User: One tyrosine, on a strand of a bacterial SET domain-containing protein-lysine N-methyltransferase, is touched by both CDR1 and CDR3 of a modelled nanobody. That enzyme is the target, and each chain is numbered sequentially, without antibody numbering.

Target: MKRVTVKVSKIQGKGVYALENIKKGEIVLEINDSHAVKDPSKLTKYQHEYECDYLADGKIVLMQPPERHINHSCDSSTYVKTIEGKRKVFAMKDIKKGDEITYDYSINGYNDGTFDCHCGSKNCRGVYQGNFFKLPKDLQIRYLPYLDNWFVKEHENEIDRLTRKH

Starting nanobody: QVQLVESGGGLVQAGGSLRLSCAASGSISSFRMLGWYRQAPGKQRELVAVIVNGKNTYYADSVEGRSTISSDNAKNTVYLQLSSLKPEDTAVYYCNARNFTPRGYGYAYEYWGQGTQVTVSS

In silico complex, binder last:
Amino acid sequence: MKRVTVKVSKIQGKGVYALENIKKGEIVLEINDSHAVKDPSKLTKYQHEYECDYLADGKIVLMQPPERHINHSCDSSTYVKTIEGKRKVFAMKDIKKGDEITYDYSINGYNDGTFDCHCGSKNCRGVYQGNFFKLPKDLQIRYLPYLDNWFVKEHENEIDRLTRKH
Amino acid sequence: QVQLVESGGGLVQAGGSLRLSCAASGSISSFRMLGWYRQAPGKQRELVAVIVNGKNTYYADSVEGRSTISSDNAKNTVYLQLSSLKPEDTAVYYCNARNFTPRGYGYAYEYWGQGTQVTVSS
């Protein structure tokens, strides 16, 4: 039974919406990473920009609906964890039927990309920051439980530094 | 903005080897794709190799098995090792760094170096 659907978004373009109430900590969906790109030189500019995901192990995959339509929000409702090699979307808080499913694209992010953010949340940062460690420190600390294990392992020194007491 | 500067090109005999370097003016660990491209006279620029997230590598068929791309985050440098060089490898080699914003926000940016000449004598 599917828990989500794709609709026109209040944030941008299409979005993913809850078909039922979802409790904090439940799985919202499993991300389909089975469409691997074998030769990135054959991807169009549009595919690179809109259709691909760049996985932690360096694989490039073509994103699949519904998850490719999950929008960014600075007050996000979900996070992603990898369990036994499978990426799963988990509820960060209780989600009501009809709510848009979002995640904060800065979580697990380590790049210098930015864009103007129009997510509409009360605590909108105004800009998406692609580097998790460039977020405000209090937000980095609040997001620690939601970091994926590969990200924590790859950035052990910065995570350790962030968690030390002063 | 990030500047990319290639070095290590030059004249080499067929069958020889070269190591190309690309020094970045900023951190390379934040780019999703780092790569090398080449352009021979009268031809279109073509992919040689890319490394994604510093881990997964892809090579053009023409250099598969005789090239290695790597990156060193501490030195902000990307390398291309070429071996068993052929006259057909003669080209200007360009370093490329790409970032993409996530999903549906449509912003991508990339940086190119000015290139380094590789000439393979027959």

Advisor: That tyrosine is the target's Y54. All structures and outcomes here are computed, not measured. Each variant is compared with the baseline, the best design so far.

User: The binder's F100, in CDR3, lies against target H48, E49 and Y54. Is weaker binding predicted with F100V?

Advisor: No, comparable binding is predicted, and the baseline stands. Valine keeps only the Y54 contact, which suggests that a small hydrophobic group suffices.

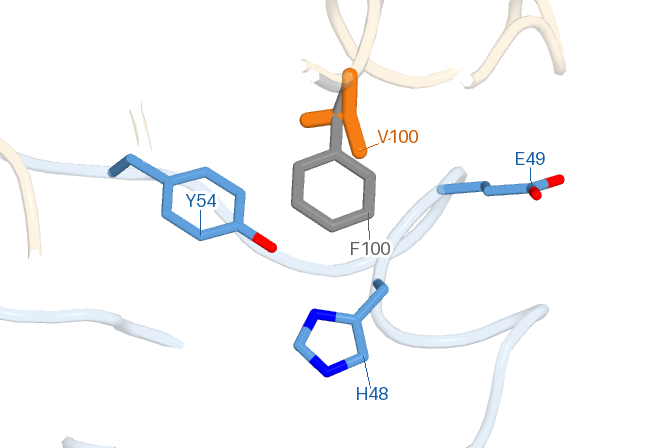
F100V beside target H48, E49 and Y54, with the old side chain gray, the new one orange and target residues blue. The close-ups each come from a single predicted structure, whose polar contacts are dashed; the text counts only contacts that most of the models share.

User: The binder's S29, in CDR1, grazes target Y110, while its Y58, in CDR2, rests on target K38, P40 and I60. Could S29L with Y58T boost predicted affinity?

Advisor: No, the pair is predicted to reduce it and is dropped. The model cannot place this variant reliably, so its contacts are unknown. Losing the broad ring may matter, but the two effects cannot be separated.

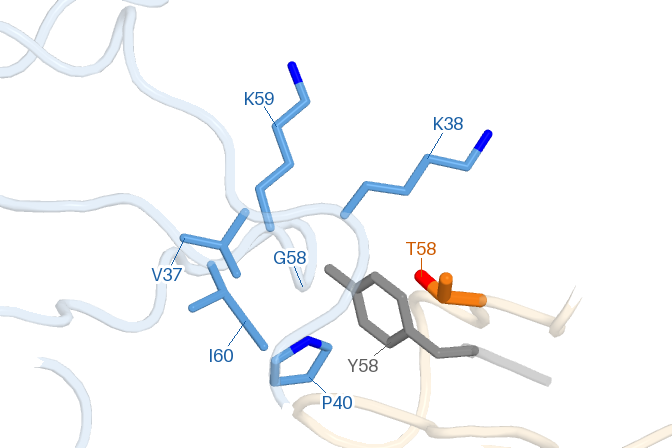
Y58T with target K38, P40 and I60.

User: The binder's T101, in CDR3, touches target F115. Quick sanity check on T101Y: gain, loss or wash?

Advisor: A predicted gain, making this the baseline. Tyrosine spreads across target G113, T114, F115 and Y128 and hydrogen-bonds to the T114 backbone. A large ring with a polar tip seems to suit this aromatic patch edged with exposed backbone.

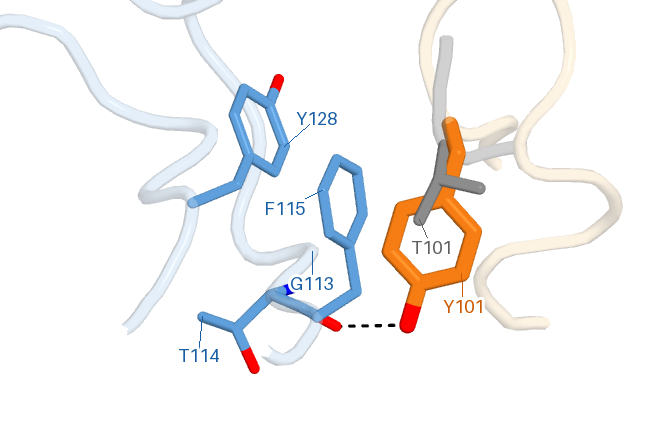
T101Y with target G113, T114, F115 and Y128.

User: The binder's N56, in CDR2, touches target G58 and hydrogen-bonds to its backbone. Briefly: N56R and binding?

Advisor: A large predicted improvement, and it is carried forward. Arginine gives up that bond but lies along target G58 and K59. Its long side chain may cover the strand better, and target D57 nearby may welcome the charge, though no new salt bridge appears.

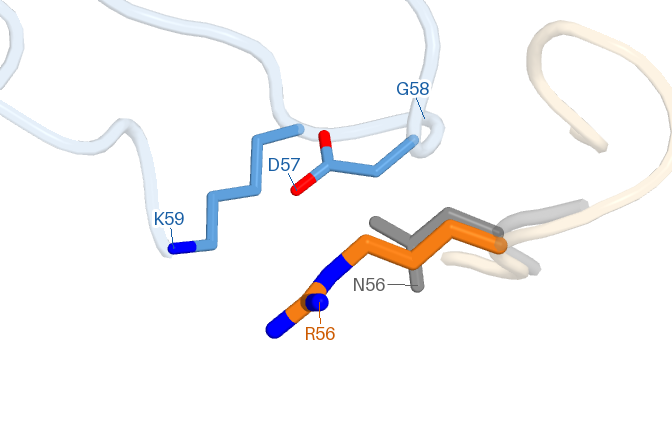
N56R with target D57, G58 and K59.

User: The binder's P102, in CDR3, nestles against target Y105 and Y128. Is weaker binding expected with P102V?

Advisor: Yes, much weaker binding is predicted, so proline stays. Valine only brushes target D53, Y103 and Y105, and the binder's R32 and M33 lose contacts with target Y54. Proline probably both fits against the tyrosines and holds the loop in shape.

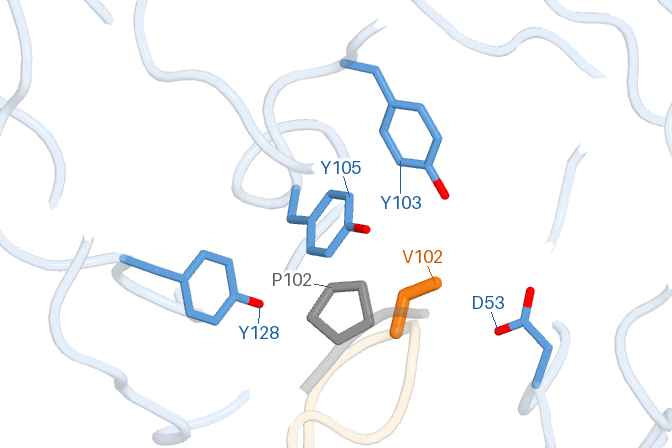
P102V with target D53, Y103, Y105 and Y128.

User: In this baseline, the binder's S30, in CDR1, skims target Y110, and its F100 leans on target Y54. Could S30W with F100S boost predicted affinity?

Advisor: No, the prediction is a reduction, and neither is kept. Tryptophan covers target Y110, N111 and D112, but serine hardly reaches Y54. Salt bridges from binder D61 to target K42 and binder R103 to target D53 also disappear. Lost hydrophobic contact or added bulk could be responsible.

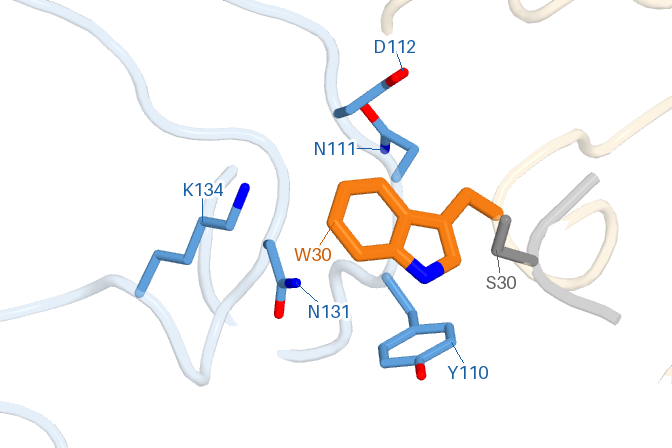
S30W with target Y110, N111 and D112.

User: Back to the binder's P102, against target Y105 and Y128. Quick check on P102G: gain, loss or wash?

Advisor: A large predicted loss, leaving the baseline unchanged. Glycine has only a faint contact with target Y105, and contacts shift elsewhere along CDR3. Like valine, it lacks the ring that likely braces this loop.

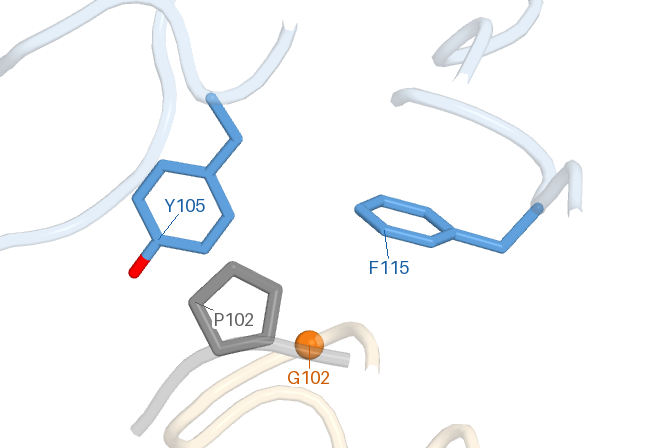
P102G near target Y105 and F115, with the old binder laid onto the new pose.

User: The binder's own Y105, in CDR3, hydrogen-bonds to target Q12 and touches target Q12, Y105 and F115. Briefly: Y105R and binding?

Advisor: It improves predicted binding and becomes the baseline. Arginine retains only the hydrogen bond to Q12, so the contacts do not explain the gain. A flexible, positive hydrogen-bond donor may simply suit this partly polar spot.

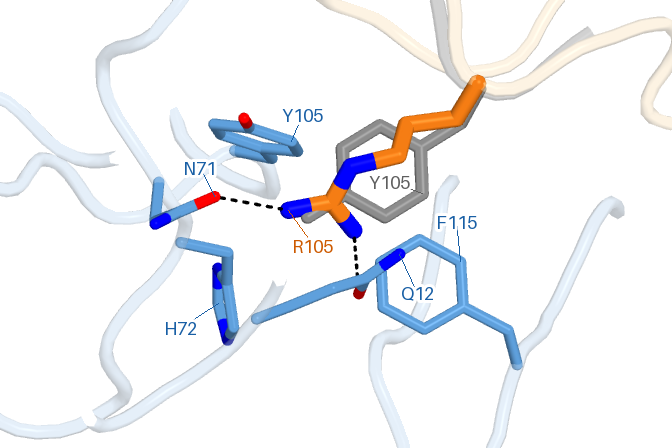
Y105R with target Q12, N71, H72, Y105 and F115.

User: With that arginine present, the binder's P102 still meets target Y105 and Y128. Is weaker binding predicted with P102G now?

Advisor: Yes, weaker binding is predicted again, though the drop is less severe. Glycine once more just grazes target Y105. The preference for proline seems to hold in both backgrounds, and it stays.

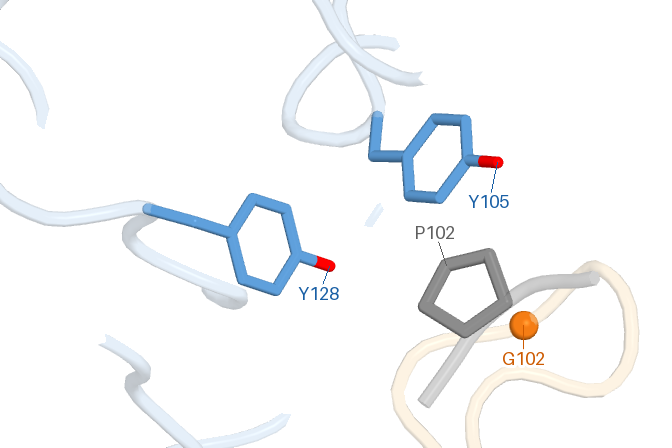
P102G with target Y105 and Y128.

User: The binder's R32, in CDR1, rests on target Y54, while its T57, in CDR2, has no consistent partner. Could R32Q with T57A boost predicted affinity?

Advisor: Yes, the pair is predicted to boost it and enters the baseline. Glutamine touches Y54 only lightly, and alanine makes no lasting contact. Elsewhere, binder N53 gains a hydrogen bond to the target's Y54 backbone, binder F100 reaches target E49, and binder R105 bonds to target Y105. The benefit may be indirect, and neither substitution can be credited alone.

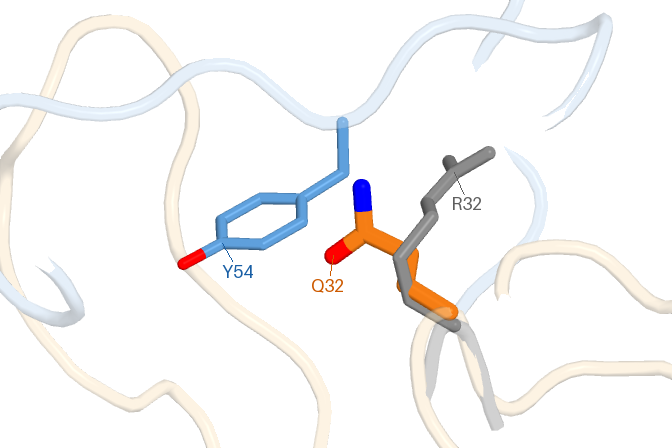
R32Q beside target Y54.

User: The binder's R105 now hydrogen-bonds to target Q12, N71 and Y105. Quick check on R105K: gain, loss or wash?

Advisor: A predicted wash, so arginine remains. Lysine lies against target Q12 and Y105 and keeps only the bond to N71. A long, positive side chain seems to matter more than the full hydrogen-bond network.

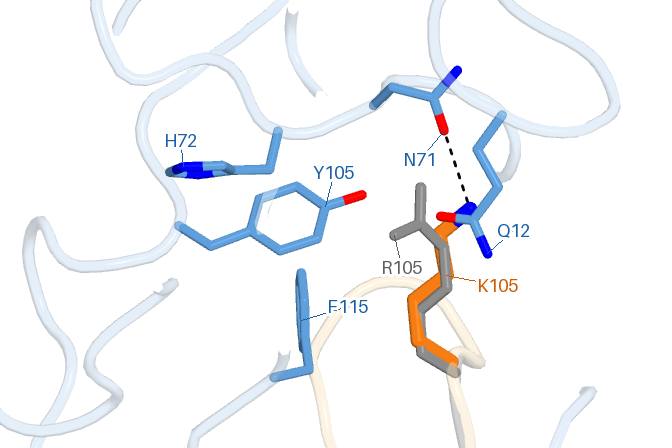
R105K with target Q12, N71, H72, Y105 and F115.

User: The binder's G106, in CDR3, forms a backbone-to-backbone hydrogen bond with target E49. Briefly: G106S and binding?

Advisor: It impairs predicted binding and is discarded. Serine touches target Y50, but the backbone bond is gone, and binder Y107 also lets go of target E49. Glycine probably permits a close approach or turn that a side chain hinders.

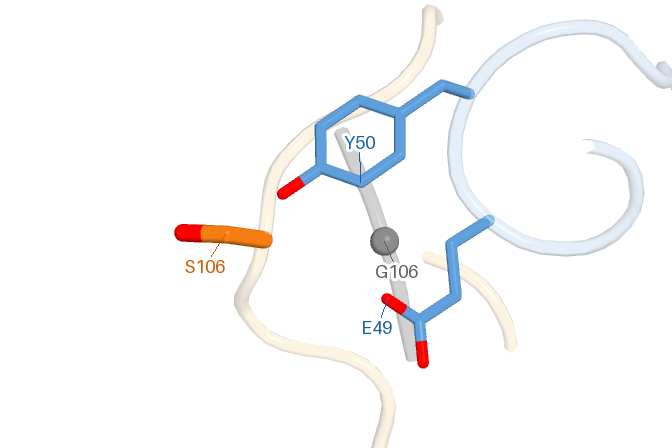
G106S with target E49 and Y50.

User: The binder's Y101 spans target G113, T114, F115 and Y128 and bonds to the T114 backbone. Is weaker binding expected with Y101V?

Advisor: Yes, weaker binding is predicted, so tyrosine is retained. Valine still meets F115 and Y128 but loses G113, T114 and the hydrogen bond. Like the similarly shaped threonine, it appears too short to cover the patch.

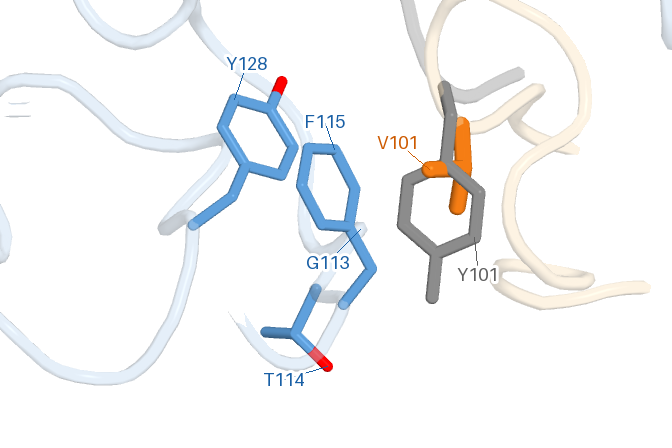
Y101V with target G113, T114, F115 and Y128.

User: The binder's Y58 sits on target P40 and I60 and hydrogen-bonds to the backbone of target G58 and I60. Could Y58E boost predicted affinity?

Advisor: No, a sharp reduction is predicted, and the baseline holds. Glutamate keeps only the P40 contact, and the bridge from binder D61 to target K42 is lost. A charged group is probably a poor replacement for a ring on this hydrophobic surface. The earlier variant containing Y58T fits that reading, though it carried another change.

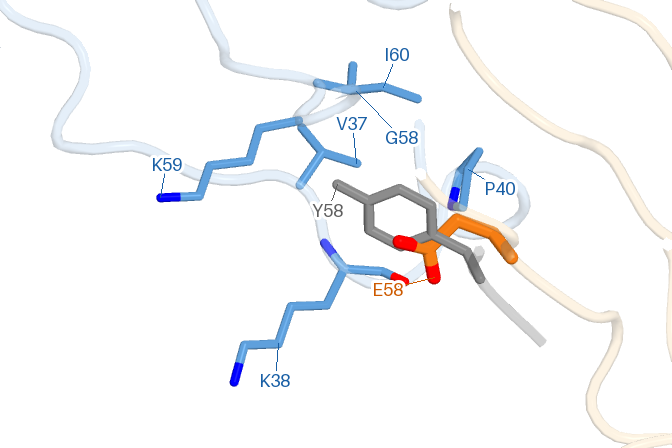
Y58E with target P40, G58 and I60.

User: The binder's F100 currently touches target E49 and Y54. Quick check on F100I: gain, loss or wash?

Advisor: A predicted wash, so phenylalanine stays. Isoleucine keeps the Y54 contact, as valine did, suggesting that hydrophobic character is enough here without an aromatic ring.

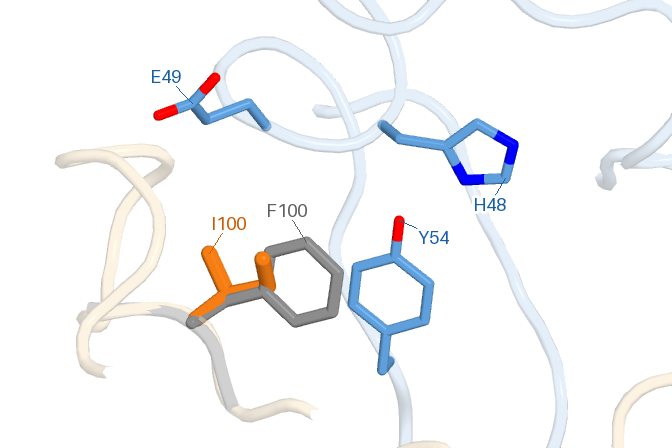
F100I with target H48, E49 and Y54.

User: Which design is best overall?

Advisor: The one carrying R32Q, N56R, T57A, T101Y and Y105R. Its predicted binding is far better than the starting nanobody's, and its interface is modelled with confidence.

Final nanobody: QVQLVESGGGLVQAGGSLRLSCAASGSISSFQMLGWYRQAPGKQRELVAVIVNGKRAYYADSVEGRSTISSDNAKNTVYLQLSSLKPEDTAVYYCNARNFYPRGRGYAYEYWGQGTQVTVSS

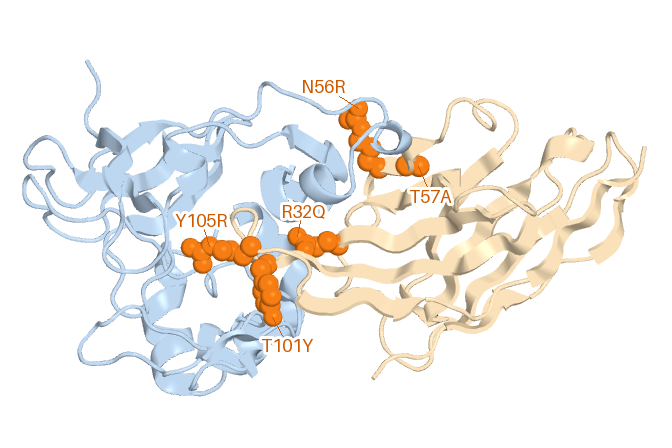
The final complex, with the target pale blue, the binder pale orange and side chains that differ from the start as orange spheres.

User: What does this target want from a binder?

Advisor: The predictions favor CDR2 and CDR3 carrying the interface. In CDR2, they favor arginine at 56, along target G58 and K59, and tyrosine at 58, covering target P40 and I60 while bonding to the backbone.

In CDR3, they favor a hydrophobic residue at 100 against target Y54, tyrosine at 101 across target G113 to F115 and Y128, and proline at 102 against target Y105 and Y128. Position 105 does well with arginine or lysine near target Q12 and N71, and 106 with glycine beside target E49. Binder R103 also makes extensive contacts, including a salt bridge to target D53, but is never varied. Q32 and A57 are supported only as a pair.

The predictions argue against glutamate at 58, short branched side chains at 101, valine or glycine at 102, and serine at 106. They also disfavor S29L with Y58T and S30W with F100S, without showing which member of either pair is responsible.